# Substitutions in an antibody against a molybdopterin synthase sulfur carrier

The target is the sulfur carrier subunit of molybdopterin synthase from Chloroflexota, a small protein that supplies sulfur for molybdenum cofactor synthesis. The binding site spans a patch of strands, the loops around them and the glycine-rich C-terminal tail.

Target sequence: MISINIKPFARYREIIGEKDIVMNLPEGSSVSDLITDLVNKYPYLKPIESKIVVAVNYEYQDHDHLLRSNDEVALIPPVSGGN

Starting antibody Fv: VH: EVQLVESGGGLVQPKGSLKLSCAASGFTFSNFEMNWVRQAPGKGLEWVARILAKALNSATYYADSVKDRFTISRDDSQSMLYLQMNNLKTEDTAMYYCVRNNLKKKGDVATDVMVYWGQGTLVTVSA VL: DIQMTQSTSSLSASLGDRVTISCRASQDISNYLNWYQQKPDGTVKVLIYYASSLHSGVPSRFSGSGSGTDYSLTISNLEQEDIATYFCQQDYKSPLTFGGGTKLEIK

Folding the sequences together gives this model.
């Protein structure tokens, strides 16, 4: 099992209601696997599941990126504030 | 040891074309947003164009002053950023900087900030 | 577009002084305001992001403040290496825009 630290920002923080979440996943899990588990826990995310943008340790990654234990995954809203 | 090295600047006539390059090293290039920012001689900084990370489909954005004339692109396999400049005008004369954004966070806000700047390459558009 | 105005284009001060550089946005930018230093050799570095957050490695004598449309950069205990031009920049809304710059000189 690997431990992932999730940081929702802006609208995601409002939907989730937490600023820090820890989730446990099997070794070899991807960002896609994390998002599936996250949506199961917070069903209001389901409509935007495929569009969730993540940064892993402050680097943008696609959904097939493999996670490592203690990775920090930020949920980043769509570009709207000047970028 | 993030490094950004611009090249391809020079003297060009109005309505001419020029392609700028930025060689990036010391980081996983595809994971970062990149910008071109320019500075006309004796003037301030002007944002020109932005290209997002691969994970955001490398989407592009332009200042109105260069839209439809300039094209920003990236080659993630070679860690290269490009700016194709067509139909150049004297107003395009400037030092052109390659810029990498870093994702910054403060409280519940995350924003991409222009942290790493190259040394610049000079473009002169003169009749 | 959001216009960024630095009303003082040039500023002279003595070593050890406290200086304040002002920046005004044409609309509320909700603290999406960054400050940059450009040295005489052309080198550009970010100092402050999100109005008041100090970028890693920047001396603590630099500070940012403000909200809404009015923002300031303060340099306490001015040093010789602080000779530079200072730019504010908003990243609230595309297109990204910079202030005109404030050139700081040491007398």
């Amino acid at each position: 099992m690997i431990s992932i630290n999730i940081k929702p920002f802006a609208r995601y923080r409002e939907i989730i209601g937490e600023k820090d979440i820890v989730m446990n996943l099997p070794e070899g899990s991807s960002v896609s696997d994390l998002i599936t588990d996250l949506v199961n826990k917070y069903p209001y995310l389901k409509p935007i599941e495929s569009k969730i943008v993540v940064a892993v340790n402050y680097e943008y990654q696609d959904h097939d990126h493999l996670l490592r234990s203690n990775d920090e995954v930020a949920l980043i809203p769509p570009v709207s504030g000047g970028n | 040891e993030v490094q950004l090295v611009e090249s391809g600047g020079g003297l060009v006539q109005p309505k001419g074309s020029l392609k700028l390059s930025c060689a990036a090293s010391g980081f996983t290039f595809s994971n970062f947003e990149m910008n071109w920012v320019r500075q006309a001689p004796g003037k301030g900084l002007e944002w020109v164009a932005r290209i997002l990370a691969k994970a955001l489909n490398s989407a592009t954005y332009y200042a109105d002053s260069v839209k439809d004339r300039f094209t920003i692109s990236r080659d993630d396999s070679q860690s290269m950023l490009y700016l194709q400049m067509n139909n150049l005008k004297t107003e395009d004369t400037a030092m052109y900087y390659c810029v990498r954004n870093n994702l910054k966070k403060k409280g519940d806000v995350a924003t991409d900030v222009m942290v790493y700047w190259g040394q610049g390459t000079l473009v002169t558009v003169s009749a | 577009d959001i216009q960024m105005t630095q009303s003082t284009s040039s500023l002279s001060a003595s070593l050890g002084d406290r200086v304040t550089i002002s920046c005004r946005a044409s609309q509320d930018i909700s603290n999406y305001l960054n400050w940059y230093q450009q040295k005489p050799d052309g080198t550009v570095k970010v100092l402050i992001y999100y109005a008041s957050s100090l970028h890693s490695g920047v001396p603590s004598r630099f500070s940012g403040s403000g909200s809404g449309t009015d923002y300031s950069l303060t340099i306490s205990n001015l040093e010789q290496e602080d000779i530079a031009t200072y730019f504010c920049q908003q990243d609230y809304k595309s297109p990204l825009t910079f202030g005109g710059g404030t050139k700081l000189e040491i007398k």

Antibody residues carry H: for the heavy chain or L: for the light chain and are numbered sequentially along each, while target residues have no prefix. All structures and outcomes here are computed predictions, untested by experiment.

At the start, CDR-H1 and CDR-H2 gather around Glu59 and Tyr60, CDR-H3 reaches across to Phe9 and Arg13, and the light chain meets the tail. Each round modifies the working design, the best design so far, and is judged against it.

## Round 1: H:R50Q/H:A53M

The H:R50Q/H:A53M substitutions are predicted to reduce affinity sharply. In the working design, H:Arg50 lies against Asn83 and hydrogen bonds to its backbone, while H:Ala53 rests on Tyr60. The variant cannot be placed reliably on the target, so its contacts are unknown. Glutamine may fall short of the tail, or methionine may crowd Tyr60. Neither is kept.

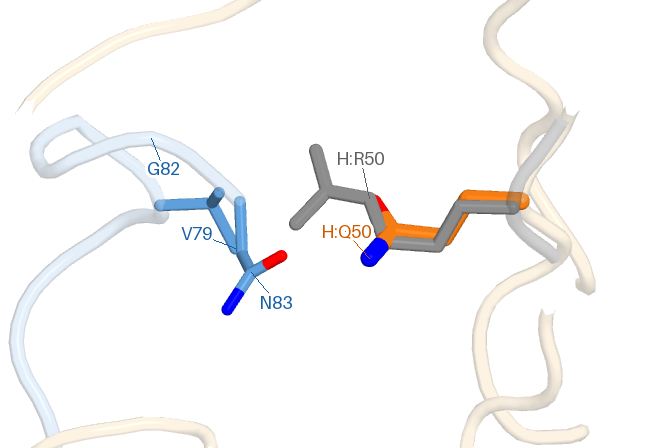
H:R50Q laid onto the earlier pose, with the old side chain gray, the new one orange, and target residues Val79, Gly82 and Asn83 blue. These views use one predicted model apiece and draw its polar contacts as dashes; a bond that most other predictions lack is treated as absent in the text.

## Round 2: H:N31M/H:V109Y

With H:N31M/H:V109Y, the antibody is likely a much poorer binder than the working design. H:Asn31 fits against Glu59, hydrogen bonds to it and pairs backbones with Tyr60, whereas H:Val109 only grazes Phe9. No dependable complex emerges. Methionine lacks the amide that suits Glu59, and tyrosine adds bulk to CDR-H3, so either could be responsible. Both are dropped.

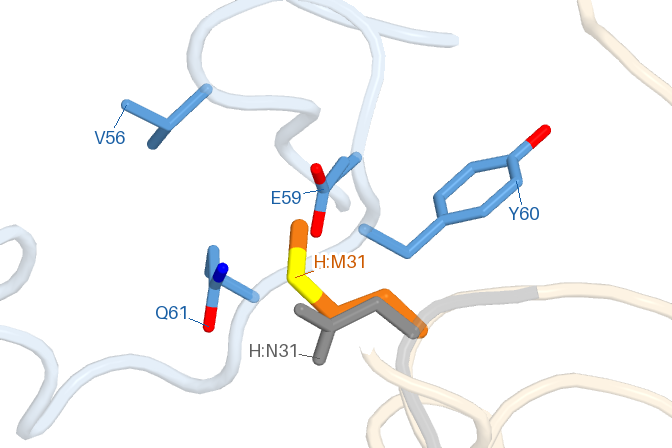
H:N31M laid onto the earlier pose, near target residues Val56, Glu59, Tyr60 and Gln61.

## Round 3: H:L103P/L:Y92I

One would expect the H:L103P/L:Y92I variant to bind far more weakly than the working design. H:Leu103 brushes Ala55, Tyr58, Tyr60 and Ile76, and L:Tyr92 skims the tail from Ser80 to Gly82. Such light contacts hardly explain the loss, and the variant's position is uncertain. Proline may distort the CDR-H3 backbone. The working design stands.

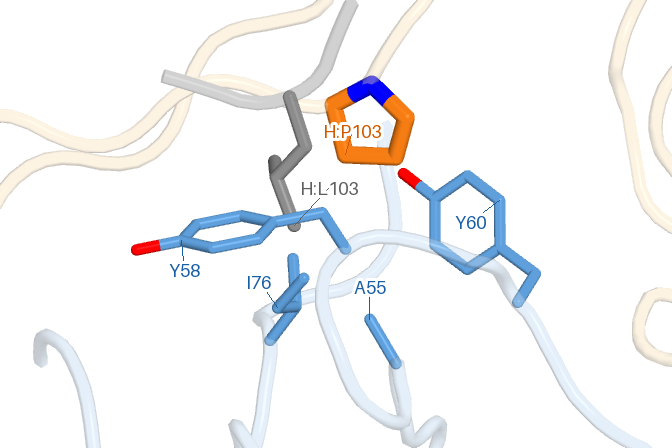
H:L103P with target residues Ala55, Tyr58, Tyr60 and Ile76.

## Round 4: H:A55S/H:D112R

The antibody with H:A55S/H:D112R is predicted to bind less avidly than the working design. H:Ala55 sits snugly against Tyr60, Gln61 and Asp62, which serine touches only lightly. H:Arg112 keeps the aspartate's hydrogen bond to Tyr60 but loses its packing there and its backbone hydrogen bond to Asn83.

Elsewhere, H:Leu56 meets Pro78, H:Leu103 settles on Tyr60 and H:Asp108 gains a salt bridge to Arg13. However, H:Asn31 loses its backbone pairing with Tyr60, and H:Lys105 leaves Phe9. The new contacts apparently do not repay the lost ones, and the pair is discarded.

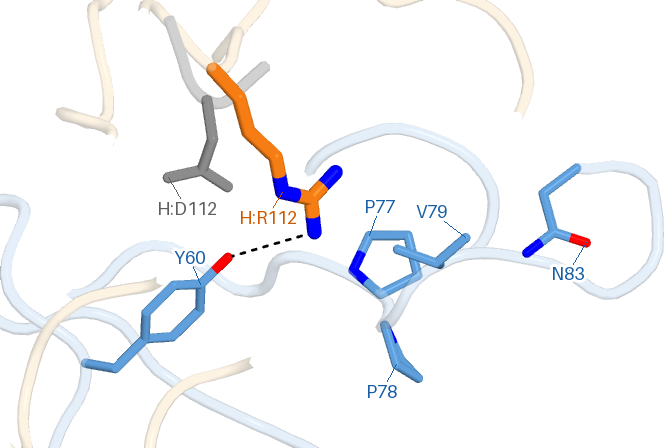
H:D112R with target residues Tyr60, Pro77, Pro78, Val79 and Asn83.

## Round 5: H:F32P/H:E33D

The H:F32P/H:E33D substitutions greatly reduce predicted affinity. H:Phe32 leans on Glu59, and H:Glu33 just reaches Asn83. The variant has no well-defined binding mode. Proline removes the ring and constrains CDR-H1, while aspartate shortens the neighboring side chain, and either might loosen the loop's fit. Neither is carried forward.

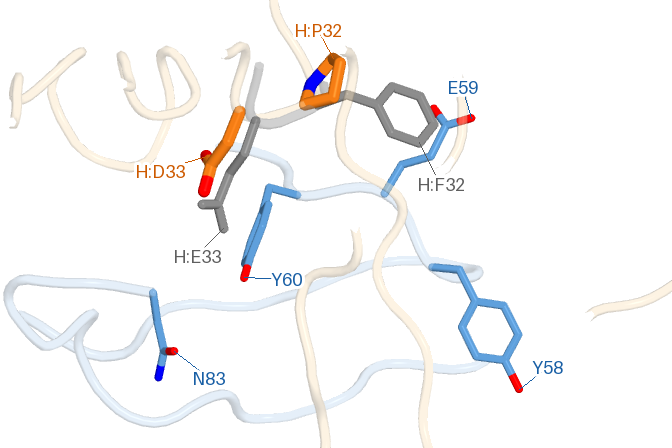
H:F32P/H:E33D with target residues Tyr58, Glu59, Tyr60 and Asn83.

## Round 6: H:S30G/H:F32Q

H:S30G/H:F32Q likely makes a far poorer binder than the working design. H:Ser30 has no lasting target contact, but glycine could make the loop more flexible. Glutamine, like proline before it, removes the broad ring that lies against Glu59. With no reliable complex these remain inferences, and the pair is set aside.

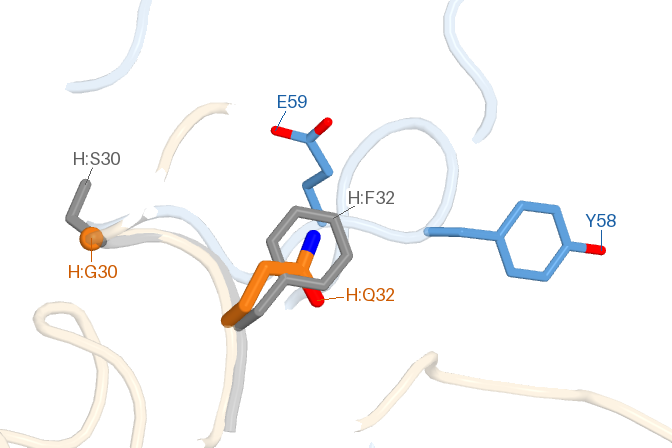
H:S30G/H:F32Q with target residues Tyr58 and Glu59.

## Round 7: H:N31W/H:A53V

The H:N31W/H:A53V variant is expected to bind much more weakly than the working design. Tryptophan replaces a compact hydrogen-bonding partner of Glu59 with a large ring, and valine adds branching where alanine meets Tyr60. The new contacts cannot be established, but crowding at these adjacent target residues is plausible. The working design is unchanged.

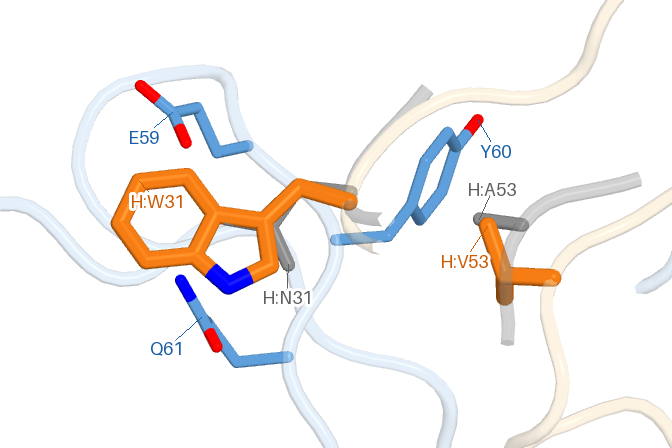
H:N31W/H:A53V laid onto the earlier pose, near target residues Glu59, Tyr60 and Gln61.

## Round 8: H:A53I/L:S94T

By prediction, the antibody with H:A53I/L:S94T should bind far less avidly than the working design. Threonine is a modest change to L:Ser94, which only grazes Gly82. Suspicion therefore falls on isoleucine, another enlargement of H:Ala53 against Tyr60, although the variant yields no trustworthy structure to confirm it. Both substitutions are dropped.

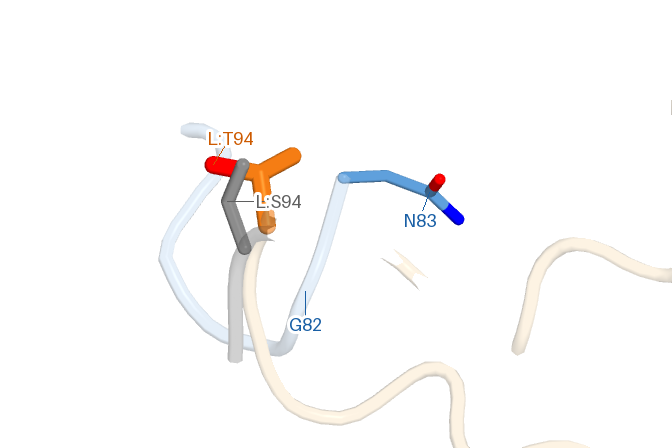
L:S94T laid onto the earlier pose, near target residues Gly82 and Asn83.

## Round 9: H:A110L/L:D91N

The H:A110L/L:D91N substitutions are predicted to enhance affinity. H:Leu110 rests on Phe9 as alanine does, but offers the ring more hydrophobic surface. L:Asn91 keeps the aspartate's light touch on Gly81, Gly82 and Asn83 without its charge, which may be easier to accommodate beside the tail.

Meanwhile, salt bridges form from H:Lys54 to Asp62 and from H:Asp108 to Arg13. H:Lys105 loses its bridge to Glu72, and H:Asp112 its packing against Tyr60. Either substitution could account for the gain, and both enter the working design.

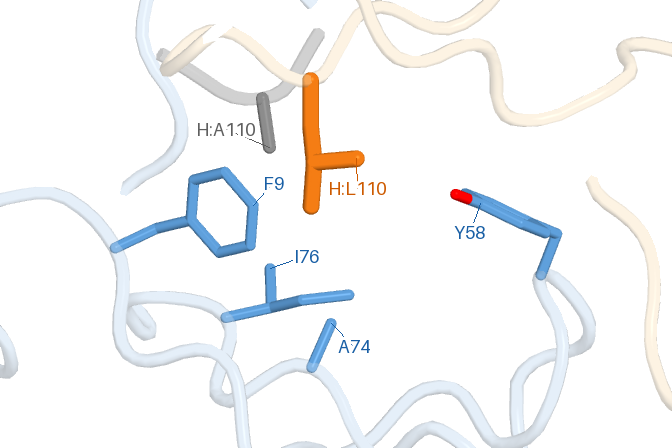
H:A110L with target residues Phe9, Tyr58, Ala74 and Ile76.

## Round 10: H:K104L/H:D112P

With H:K104L/H:D112P, the antibody is likely a better binder than the working design. Neither lysine nor leucine at H:104 holds a steady target contact. Proline makes none either, giving up the hydrogen bond from H:Asp112 to Tyr60 and its contact with Asn83.

The benefit therefore seems indirect. H:Glu33 now lies against Tyr60 and hydrogen bonds to it, and H:Leu110 takes over from H:Lys105 against Tyr58. The pair may favor a CDR-H3 shape that fits these tyrosines more closely. Both are carried forward.

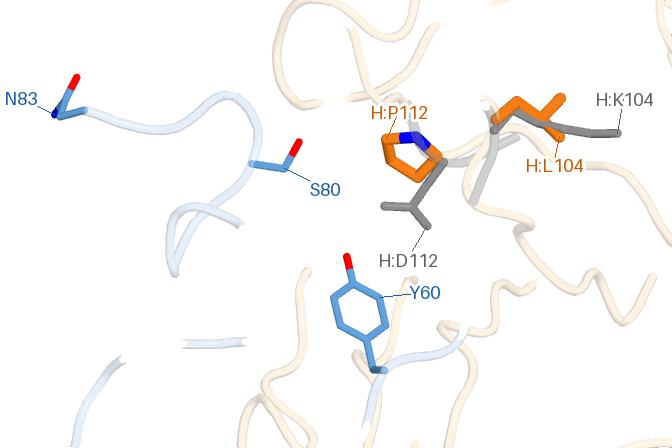
H:K104L/H:D112P with target residues Tyr60, Ser80 and Asn83.

## Round 11: H:T28D/H:L103V

One would expect H:T28D/H:L103V to bind far more weakly than the working design. By now H:Leu103 nestles against both Tyr58 and Tyr60, and valine may be too short to span them. H:Thr28 is in faint contact with Glu59, which could repel an aspartate. The variant's placement is unresolved, and it is not kept.

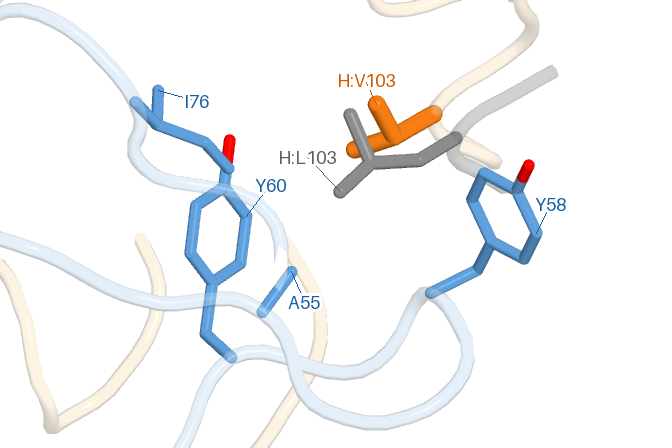
H:L103V with target residues Ala55, Tyr58, Tyr60 and Ile76.

## Round 12: H:L103P/L:Y92I

Made in the current working design, H:L103P/L:Y92I is predicted to bind much less avidly, as in round 3. L:Tyr92 merely brushes Gly81, so replacing the leucine against Tyr58 and Tyr60 is the likelier cause. Again no credible complex forms, and the pair is discarded.

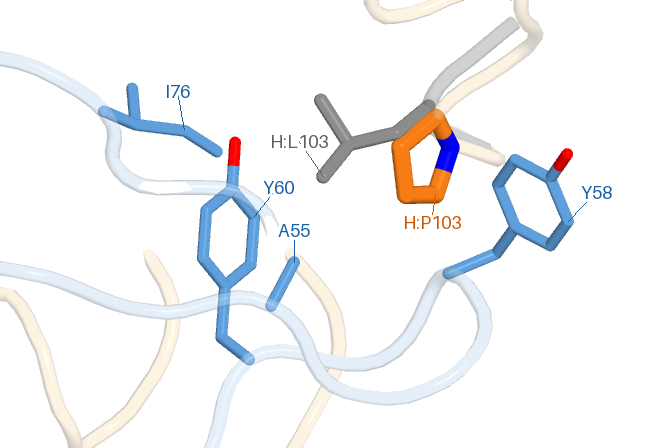
H:L103P beside target residues Ala55, Tyr58, Tyr60 and Ile76.

## Round 13: H:A53K/H:K54H

The H:A53K/H:K54H substitutions steeply reduce computed affinity. Lysine puts a long, charged side chain where a methyl group meets Tyr60. Histidine replaces H:Lys54, now only lightly touching Asp62, and may weaken their attraction. The new contacts are unknown, but the result fits a shortage of room at H:53. Neither is retained.

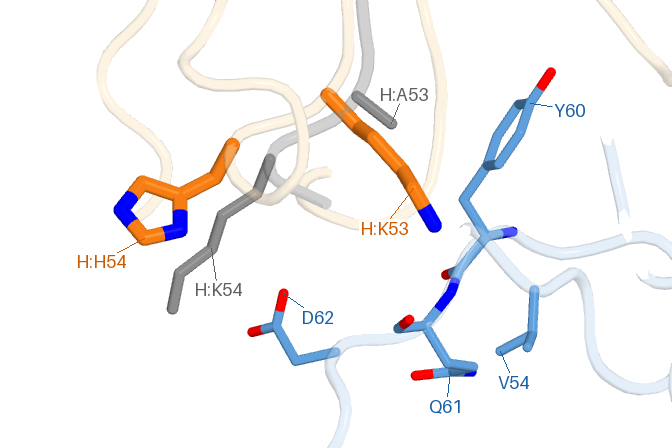
H:A53K/H:K54H laid onto the earlier pose, near target residues Val54, Tyr60, Gln61 and Asp62.

## Round 14: H:L103V/H:D108E

H:L103V/H:D108E likely gives a much poorer binder than the working design. H:Asp108 lies along Arg13 in a salt bridge, and glutamate keeps the charge but alters the reach. The variant cannot be positioned with confidence. Valine at H:103 also features in round 11, which points toward lost tyrosine packing without clearing the glutamate. The working design stands.

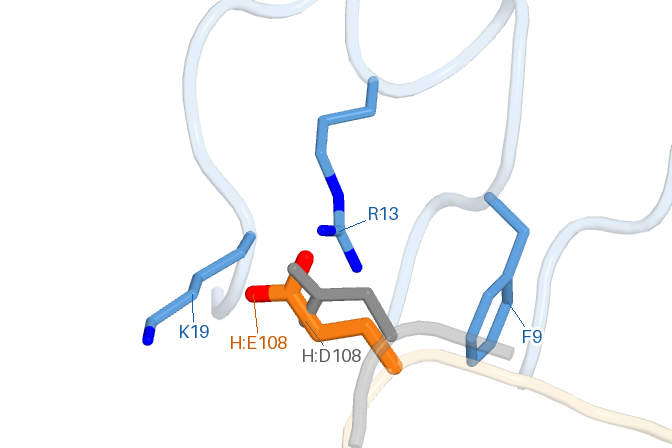
H:D108E with target residues Phe9, Arg13 and Lys19.

## Round 15: H:N31D/H:K105I

The H:N31D/H:K105I variant is expected to bind far more weakly than the working design. H:Lys105 sits near the similarly charged Lys7, so isoleucine could relieve a repulsion. Aspartate at H:31, however, replaces a hydrogen-bond donor with a negative charge facing Glu59. That may outweigh any relief, though no reliable structure shows it. Both are dropped.

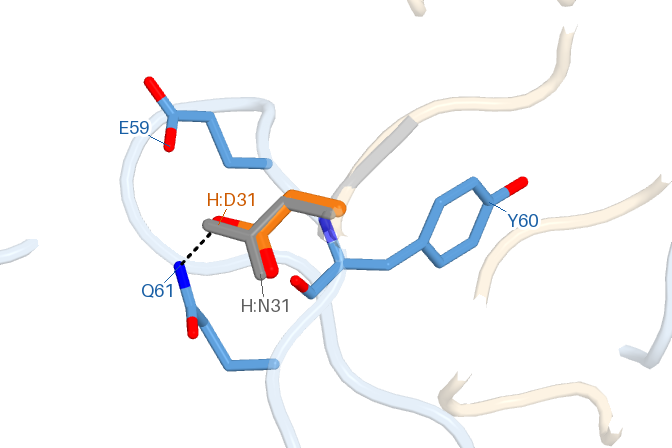
H:N31D with target residues Glu59, Tyr60 and Gln61.

## Round 16: H:L56I/H:K105E

The antibody with H:L56I/H:K105E is predicted to bind more avidly than the working design. H:Ile56 covers Val53 and Tyr60 just as leucine does. At H:105, reversing the charge turns an unfavorable approach to Lys7 into a salt bridge, and the glutamate also lies against Phe9 and hydrogen bonds to Tyr58. These contacts make it the likelier contributor, although it is not tested alone. Both join the working design.

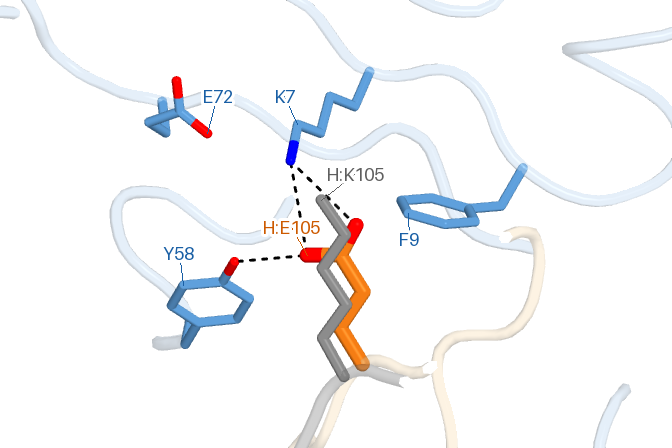
H:K105E with target residues Lys7, Phe9, Tyr58 and Glu72.

## Round 17: H:I56L/L:L96D

The H:I56L/L:L96D substitutions are about neutral with respect to predicted affinity. The restored H:Leu56 keeps the contacts with Val53 and Tyr60, and neither residue at L:96 steadily touches the target. H:Tyr61 gains contact with Gly82, while H:Glu33 loses its hold on Tyr60. Leucine and isoleucine seem interchangeable at H:56, unless opposing effects cancel. The working design stays as it is.

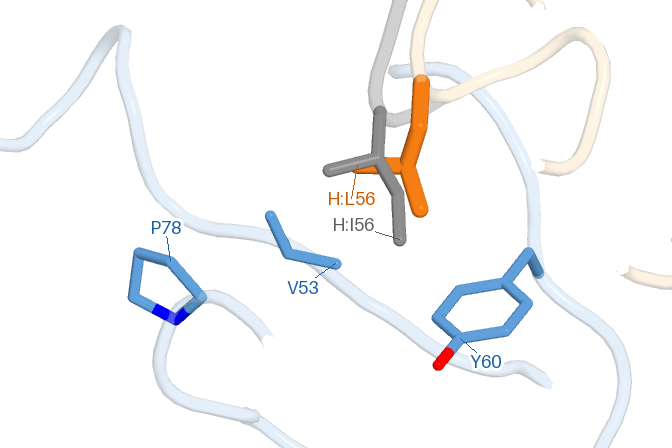
H:I56L with target residues Val53, Tyr60 and Pro78.

## The final design: H:L56I/H:K104L/H:K105E/H:A110L/H:D112P/L:D91N

The best design combines rounds 9, 10 and 16. It is predicted to bind far better than the starting antibody, and its interface is modelled with confidence.

Final sequence: VH: EVQLVESGGGLVQPKGSLKLSCAASGFTFSNFEMNWVRQAPGKGLEWVARILAKAINSATYYADSVKDRFTISRDDSQSMLYLQMNNLKTEDTAMYYCVRNNLLEKGDVLTPVMVYWGQGTLVTVSA VL: DIQMTQSTSSLSASLGDRVTISCRASQDISNYLNWYQQKPDGTVKVLIYYASSLHSGVPSRFSGSGSGTDYSLTISNLEQEDIATYFCQQNYKSPLTFGGGTKLEIK

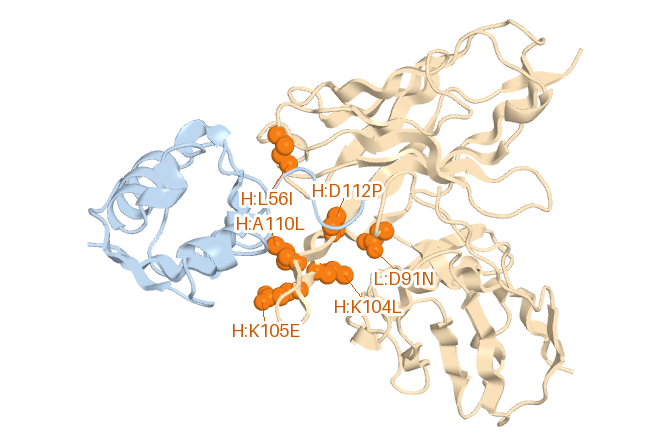
The whole final complex, with the target pale blue, the antibody pale orange and the side chains that differ from the start as orange spheres.

## What this target wants from a binder

The predictions favor hydrophobic cover for Phe9, Tyr58 and Tyr60. Leucine at H:103 spans the two tyrosines, leucine at H:110 meets Phe9, Tyr58 and Ile76, and isoleucine or leucine at H:56 covers Val53 and Tyr60. Close beside Tyr60, small alanines suit H:53 and H:55.

Around that core, they favor matched polar partners: glutamate at H:105 for Lys7 and Tyr58, aspartate at H:108 for Arg13, and asparagine at H:31 for Glu59, backed by the ring of H:Phe32. H:Glu33 adds a hydrogen bond to Tyr60 that appears dispensable. H:Leu104 and H:Pro112 are favored together, perhaps for the loop shape they give.

Because the substitutions come in pairs, single-position lessons remain inferences. With that caution, the predictions argue against enlarging H:Ala53, placing bulk or negative charge at H:31, removing the ring at H:32, putting valine or proline at H:103, and leaving a positive charge facing Lys7.